# A nanobody on an endoglucanase: the interface, residue by residue

## The starting design

The target is an endoglucanase from Mortierellaceae, a family of fungi, and the chain shown may be one domain of it. The binder is a nanobody, a single antibody domain that usually reaches its target through three loops, CDR1, CDR2 and CDR3. Residues are numbered sequentially along each chain shown.

Target sequence: MGTFDSTPPGAPLCKHPGASTKATRVMAGKSLATTYTIGAKHGGGHCQWAISYDQGKTSVVIHTLIRECLRGATDGGTFSIPVPIPKGLPNGKATFMWIWNNAIGNRELYCNCAEIEIVGGSNVKKYTGVAPLIANYGPGSVKIPEFATNALPDGSEAFKKRKNITITKP

Starting binder sequence: QVQLQESGGGLVQAGGSLRLSCAASGSLVSKNAVTWYRQAPGKQREWVATMFASGRIKYASSVEGRFTLSRDNAKNTVYLQMNSLKPEDTAVYYCNLNYAFRAYWGQGTQVTVSS

Structure prediction before any mutation:
């Protein structure tokens, strides 16, 4: 599900609807095709996909696109991105998070979430990676500057400084 | 499960009007973008218009000024009011909703505009 408006500073990252829906089954070790409806692609930018087993309290990045996120999207229409799902992820219910910092326009963070059920993954309950970069998300957050196609600086150095995290499936 | 149902298609003379409806399951209309597409025989599916959860609307240039989106959140329905219809508007009209990073489509409703 694409984002409509940026996530305001201090607002929850997951703007999950209150409606009850069945979690999508997702095969670890395969790519998940994800679809988005985008109001304005803002030159694309940087995207992170993350997994949480504690309703978003902690999360680990599973895929990152620098500069190339939404590059081919058409404003108002639907766009698809394949997201590799690591084989080592714990099986079971998880929150799948998409986090986007736009290239052009206001310095914003977009986030959306969905519930998934991971199958074909690991019986181990822990997974280690980097925590998501939370940028352009109010006072004190990391700032990603506006950047044109192929221009620097683009704020990408901040993604190299993401902290290690181990998340645990309860 | 996400279910979408289009209705309101039919035969109309050029210059006429039709109102299409896209009813979605649950409370999905108020919280998700709903998009109309159309497909004429032998042509690729064409984006028509999108109603975003915020209430913002975007139209394809070919329909702007003639088509109007609205919604009724209590009925979980998006409406496409089509005025000043032209034979070029003849197509099967589909509604689409992307939820949980997956695309859902209705079965479509036929619109035929005669000269």
């Amino acid at each position: 599900m694409g984002t409509f408006d940026s996530t305001p500073p201090g607002a929850p990252l997951c703007k999950h609807p209150g409606a009850s829906t069945k979690a999508t089954r997702v095969m670890a070790g395969k790519s998940l095709a994800t679809t988005y409806t985008i109001g304005a692609k803002h030159g694309g930018g940087h995207c992170q996909w993350a997994i949480s087993y504690d309703q978003g309290k902690t999360s680990v990045v599973i895929h990152t696109l620098i500069r190339e996120c939404l590059r081919g999207a058409t404003d108002g229409g639907t766009f698809s991105i394949p997201v590799p799902i690591p084989k080592g992820l714990p099986n079971g219910k998880a929150t799948f998070m998409w986090i986007w910092n736009n290239a052009i326009g206001n310095r914003e963070l977009y986030c959306n979430c969905a519930e998934i059920e991971i199958v074909g993954g690991s019986n181990v309950k822990k997974y280690t990676g980097v925590a998501p970069l939370i940028a352009n998300y109010g006072p004190g957050s990391v700032k990603i500057p506006e950047f044109a196609t192929n221009a620097l600086p683009d704020g990408s150095e901040a993604f190299k400084k993401r902290k290690n995290i181990t998340i645990t499936k309860p | 499960q996400v279910q979408l149902q289009e209705s309101g298609g039919g035969l109309v003379q050029a210059g006429g009007s039709l109102r299409l409806s896209c009813a979605a399951s649950g409370s999905l209309v108020s919280k998700n973008a709903v998009t109309w597409y159309r497909q004429a025989p032998g042509k690729q599916r064409e984006w028509v218009a999108t109603m975003f959860a915020s209430g913002r609307i975007k139209y394809a240039s070919s329909v702007e000024g003639r088509f109007t989106l609205s919604r009724d959140n209590a009925k979980n329905t998006v409406y496409l009011q089509m005025n000043s219809l032209k034979p070029e508007d003849t197509a099967v009209y589909y509604c689409n909703l992307n939820y949980a990073f997956r695309a859902y489509w209705g079965q479509g409703t036929q619109v035929t505009v005669s000269s």

Structures and outcomes here are all computed: each answer is a forecast of how binding shifts, not a laboratory measurement.

How does the starting design sit? The model does not settle on one placement, so no contact can be read with trust. Until a placement firms up, any reason offered for an outcome rests on general chemistry alone. Each round mutates the working design, the best version so far.

## CDR1, CDR3 and CDR2 in turn

Problem: Round 1 looks at A33, a small residue in the binder's CDR1. Is binding gained or reduced with A33L?

Solution: Reduced, by prediction, so the working design keeps A33. Neither version has a settled placement, and the contacts cannot explain the loss. Leucine is bulkier than alanine, and crowding is a possible cause.

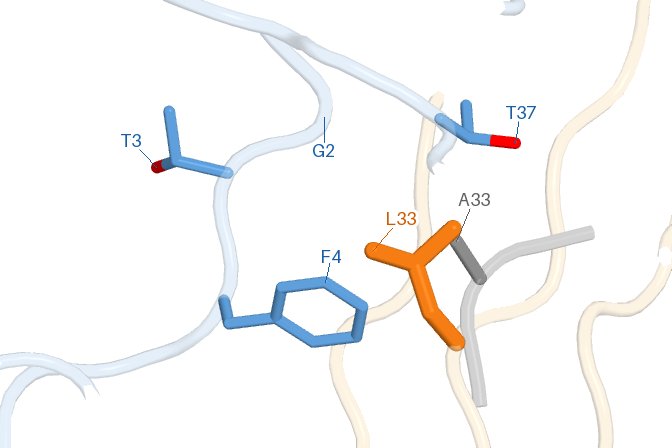
Close-up of A33L, with the old side chain gray, the new one orange and target residues G2, T3, F4 and T37 blue. Each close-up shows one of several predicted models, with close polar atoms joined by dashes; the discussion ignores those that don't recur across predictions.

Problem: Round 2 moves to F101, an aromatic residue in CDR3. What's the likely effect of F101M?

Solution: Likely a loss in binding, and F101 stays. The placement is unsettled before and after. Methionine is greasy and flexible but has no aromatic ring, so the ring may be what is missed.

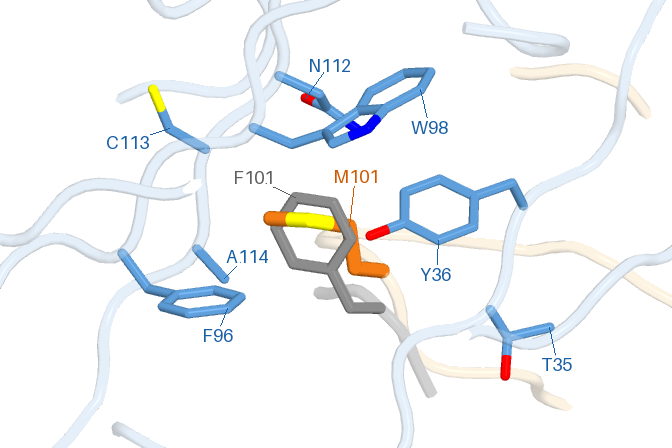
Close-up of F101M, with target residues T35, Y36, F96, W98, N112, C113 and A114.

Problem: Round 3 takes F52, an aromatic residue in CDR2. Does F52R weaken the interaction between the binder and the target?

Solution: Yes, the model expects weaker binding, and F52 is kept. No reliable contacts are available on either side of the change. Arginine swaps a greasy ring for a positive charge, which may suit this spot poorly.

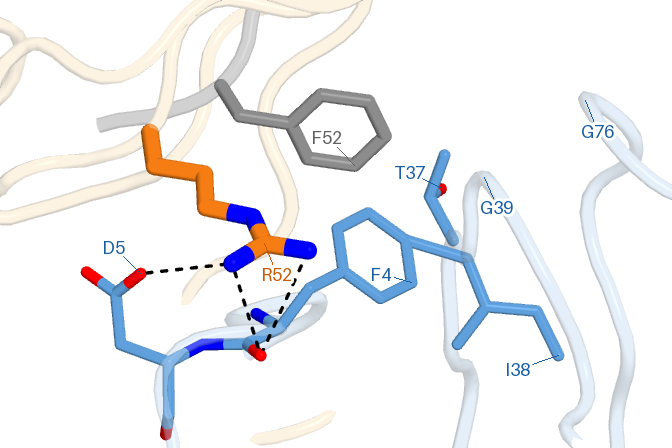
Close-up of F52R, with target residues F4, D5, T37, I38, G39 and G76.

## CDR3, with a stop in CDR2

Problem: Round 4 returns to CDR3, where A100 sits next to F101. Say we engineered A100W into the binder. Gain, loss, or no real change in binding?

Solution: Loss, according to the prediction, and the working design is unchanged. The model still finds no firm placement. Tryptophan is far larger than alanine, so it may not fit here.

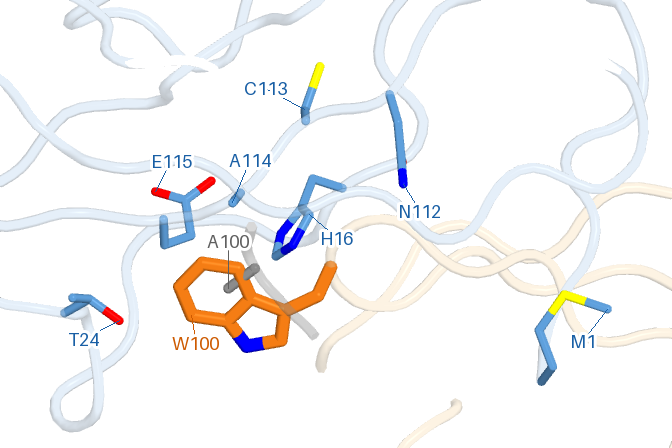
Close-up of A100W, with target residues M1, H16, T24, N112, C113, A114 and E115.

Problem: Round 5 concerns N96, at the start of CDR3. Is binding gained or reduced with N96D?

Solution: Reduced, the model predicts, so N96 remains. Aspartate is nearly the same size as asparagine but carries a negative charge. That charge is the likeliest culprit, though with no dependable placement the contacts cannot confirm it.

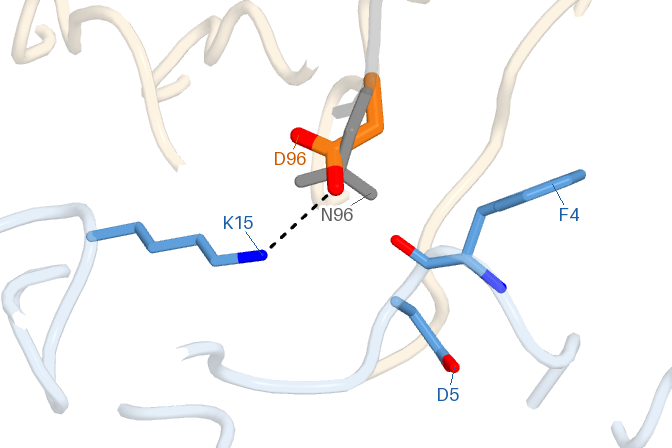
Close-up of N96D, the old binder laid onto the new pose, with target residues F4, D5 and K15.

Problem: Round 6 visits R56 in CDR2. What's the likely effect of R56G?

Solution: Likely no real change, so the working design keeps R56. Glycine removes the whole charged side chain, yet predicted binding holds about level. The simplest inference is that this arginine contributes little, although neither version is placed firmly enough to check.

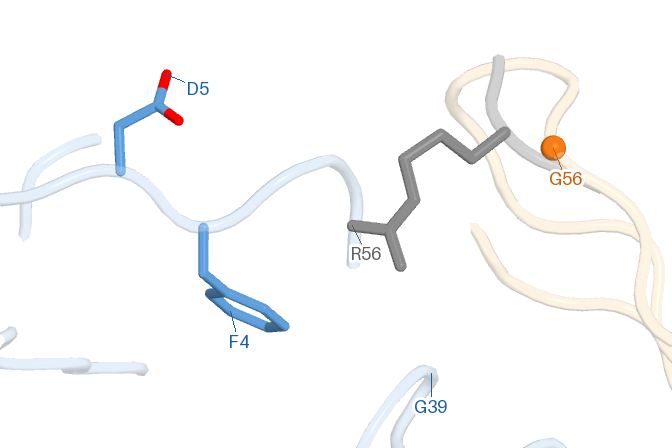
Close-up of R56G, with target residues F4, D5 and G39.

Problem: Round 7 goes to A103, near the end of CDR3. Does A103T weaken the interaction between the binder and the target?

Solution: Yes, it is predicted to weaken it, and A103 stays. Threonine adds a little bulk and a hydroxyl group, and either might be unwelcome. The uncertain placement cannot say which.

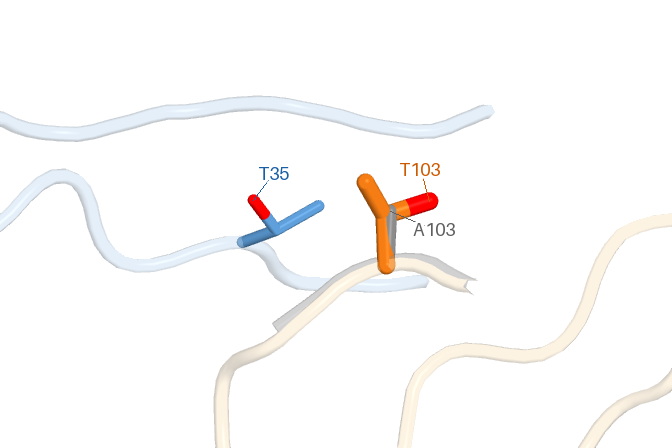
Close-up of A103T, with target residue T35.

## The middle and far end of CDR3

Problem: Round 8 comes back to A100, this time to make it smaller. Say we engineered A100G into the binder. Gain, loss, or no real change in binding?

Solution: Loss, in the model's view, and A100 stays. The placement remains unresolved. Since the much larger tryptophan also loses here, alanine's size may be close to what this position needs.

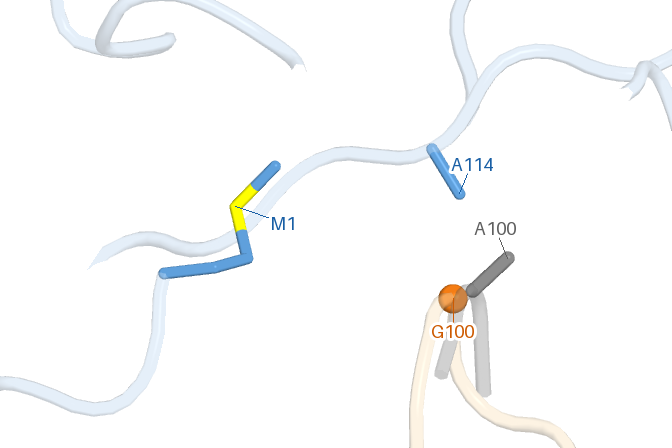
Close-up of A100G, with target residues M1 and A114.

Problem: Round 9 tests F101 again, with a branched greasy residue. Is binding gained or reduced with F101L?

Solution: Reduced, by prediction, so F101 is retained. As with methionine, the replacement is hydrophobic but not aromatic. Both results fit a need for the ring, though there are still no trustworthy contacts to show what it touches.

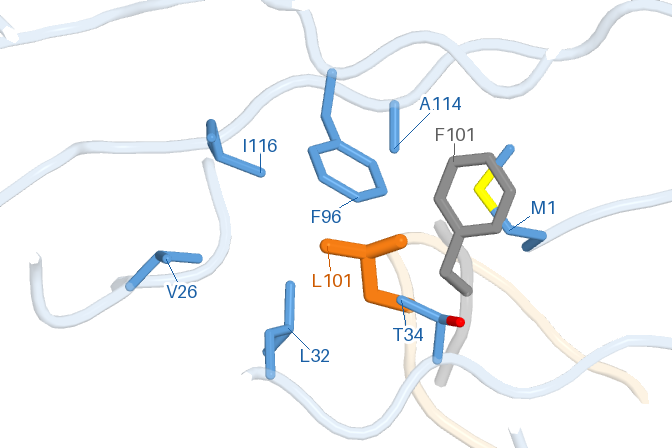
Close-up of F101L, with target residues M1, V26, L32, T34, F96, A114 and I116.

Problem: Round 10 changes R102, the next residue along CDR3. What's the likely effect of R102L?

Solution: Likely a gain in binding, and R102L enters the working design. The binder now has a placement that can be read, with L102 resting against target T24. Leucine removes a positive charge and offers a greasy surface, which probably suits this contact better.

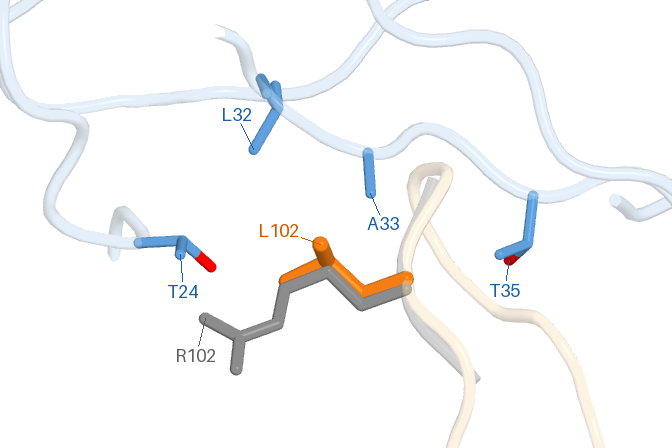
Close-up of R102L, with target residues T24, L32, A33 and T35.

Problem: Round 11 examines N98, in the middle of CDR3. Does N98P weaken the interaction between the binder and the target?

Solution: Yes, weaker binding is predicted, and N98 is kept. In the working design, N98 hydrogen-bonds to target T35 and T37 and lies against T35. With proline the placement becomes uncertain again. Proline's side chain cannot form hydrogen bonds, a plausible reason for the loss.

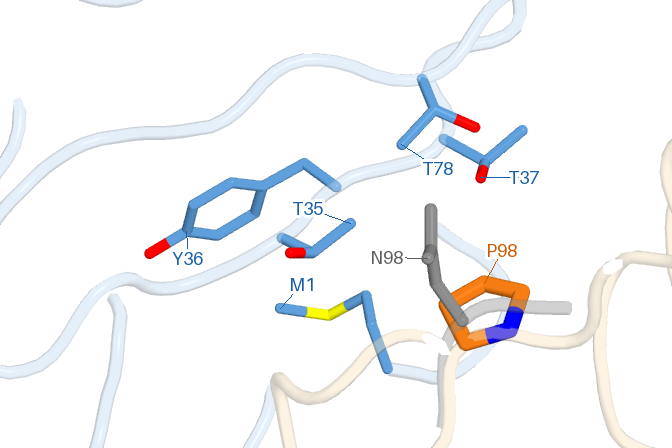
Close-up of N98P, with target residues M1, T35, Y36, T37 and T78.

## CDR2, then CDR3 again

Problem: Round 12 reopens F52 in CDR2, now with a polar but uncharged residue. Say we engineered F52Q into the binder. Gain, loss, or no real change in binding?

Solution: Loss, the model suggests, and F52 stays. In the working design its ring lies against target I38, G39 and G76. Glutamine leaves the model without a clear placement, perhaps because a polar side chain is a poor match for that mostly nonpolar surface.

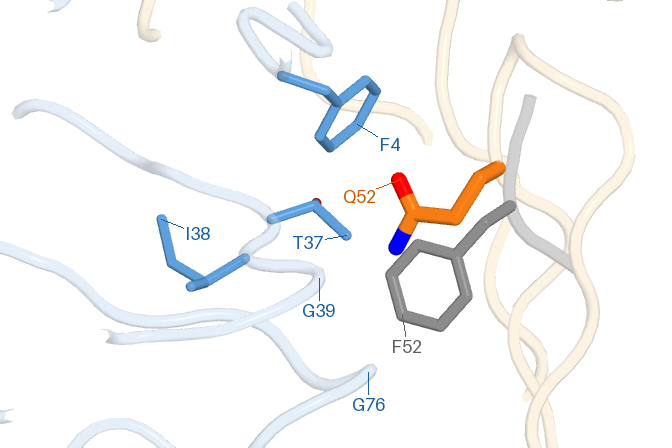
Close-up of F52Q, with target residues F4, T37, I38, G39 and G76.

Problem: Round 13 repeats an earlier mutation, now on the updated working design. Is binding gained or reduced with F52R?

Solution: Reduced, and by a large margin in the prediction, so F52 stays once more. The ring's contacts with target I38, G39 and G76 are no longer dependable, as the placement is lost. Putting a charge where a greasy ring sat is the likely problem.

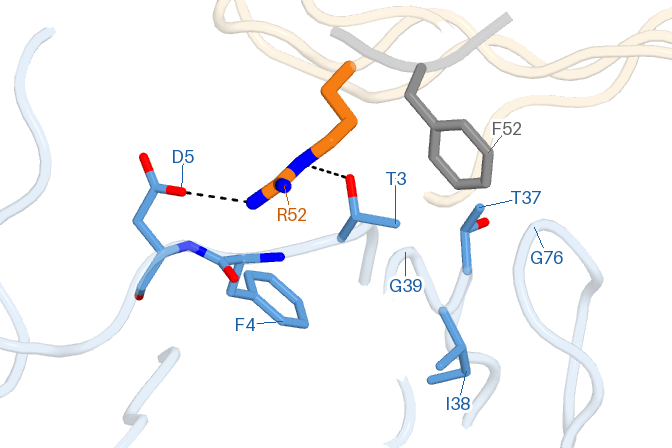
Close-up of F52R on the updated design, with target residues T3, F4, D5, T37, I38, G39 and G76.

Problem: Round 14 puts a large aromatic residue at N98. What's the likely effect of N98Y?

Solution: Likely a large loss in binding, and N98 remains. The asparagine's hydrogen bonds to target T35 and T37 can no longer be relied on, because the model loses its placement. Tyrosine can form hydrogen bonds too, but it is much bulkier, so it probably cannot take over the same role.

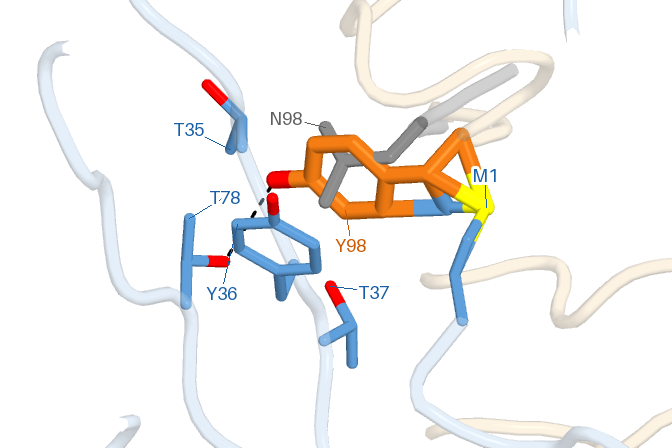
Close-up of N98Y, with target residues M1, T35, Y36, T37 and T78.

## CDR1, then the start of CDR3

Problem: Round 15 turns to the binder's own T35, in CDR1, not to be confused with the target's T35. Does T35L weaken the interaction between the binder and the target?

Solution: No, the interaction is predicted to tighten, and T35L joins the working design. The binder's threonine makes only slight contact with target T37 and G76, while L35 nestles against T37 and G77. The larger greasy side chain probably fills this space better. Elsewhere, Y99 gains contact with T21, and the backbone of L102 gains a hydrogen bond to target T35. In exchange, F52 loses contact with I38 and K58 with D75.

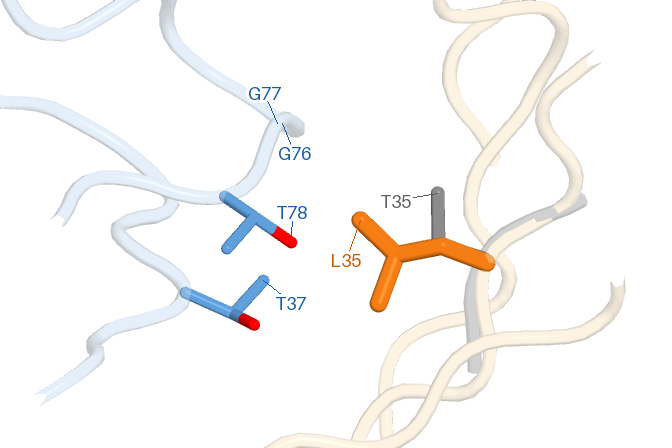
Close-up of T35L, with target residues T37, G76, G77 and T78.

Problem: Round 16 goes back to N96, where a greasy residue replaces a polar one. Say we engineered N96L into the binder. Gain, loss, or no real change in binding?

Solution: Gain, and a large one by prediction, so N96L is carried forward. The asparagine's hydrogen bond to target T78 gives way to L96 packing against the same residue. Greasy contact there seems worth more than the lost bond. L35 also reaches T78, Y37 hydrogen-bonds to it, and F52 touches T37. Some hydrogen bonds disappear: one from N98 to target T35, one from N98 to T78, and one from the F101 backbone to T35.

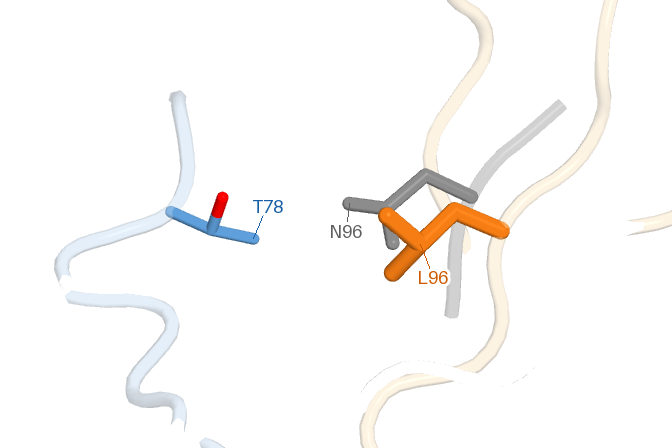
Close-up of N96L, with target residue T78.

## The finished design

The best design overall carries R102L, T35L and N96L. Its predicted binding is far better than the starting design's, and the model now places it with confidence.

Final binder sequence: QVQLQESGGGLVQAGGSLRLSCAASGSLVSKNAVLWYRQAPGKQREWVATMFASGRIKYASSVEGRFTLSRDNAKNTVYLQMNSLKPEDTAVYYCLLNYAFLAYWGQGTQVTVSS

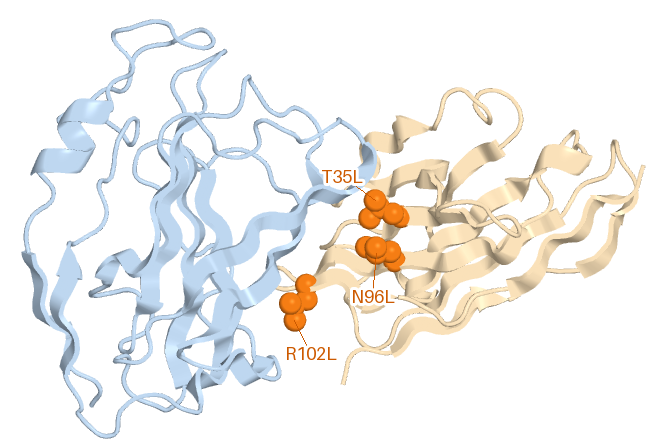
The whole final complex, target pale blue and binder pale orange, with the side chains that differ from the start as orange spheres.

## What this target wants from a binder

The predictions favor greasy side chains where the binder meets the target's threonines and glycines. L35 covers T37, G77 and T78, L96 covers T78, and L102 covers T24. Each leucine was tested alone, so each gain belongs to its own mutation, on the design of that moment.

Aromatic rings are favored at two places. F101 sits among target T34, Y36, F96, W98, N112, C113 and A114, and both nonaromatic replacements lose. F52 lies against T37, I38 and G39, where polar or charged replacements lose.

N98 is best left as asparagine: it hydrogen-bonds to target T35 and T37, and neither proline nor tyrosine stands in for it. Small residues are favored at A33, A100 and A103, though the reasons there are less certain. A negative charge at position 96 is best avoided, while R56 appears free to change.

Some contacts were never tested by mutation. W47 and T50 hydrogen-bond to the backbone of G76, Y37 bonds to T78, and K58 forms a salt bridge with D75. Keeping them is the cautious choice, but how much each contributes remains open.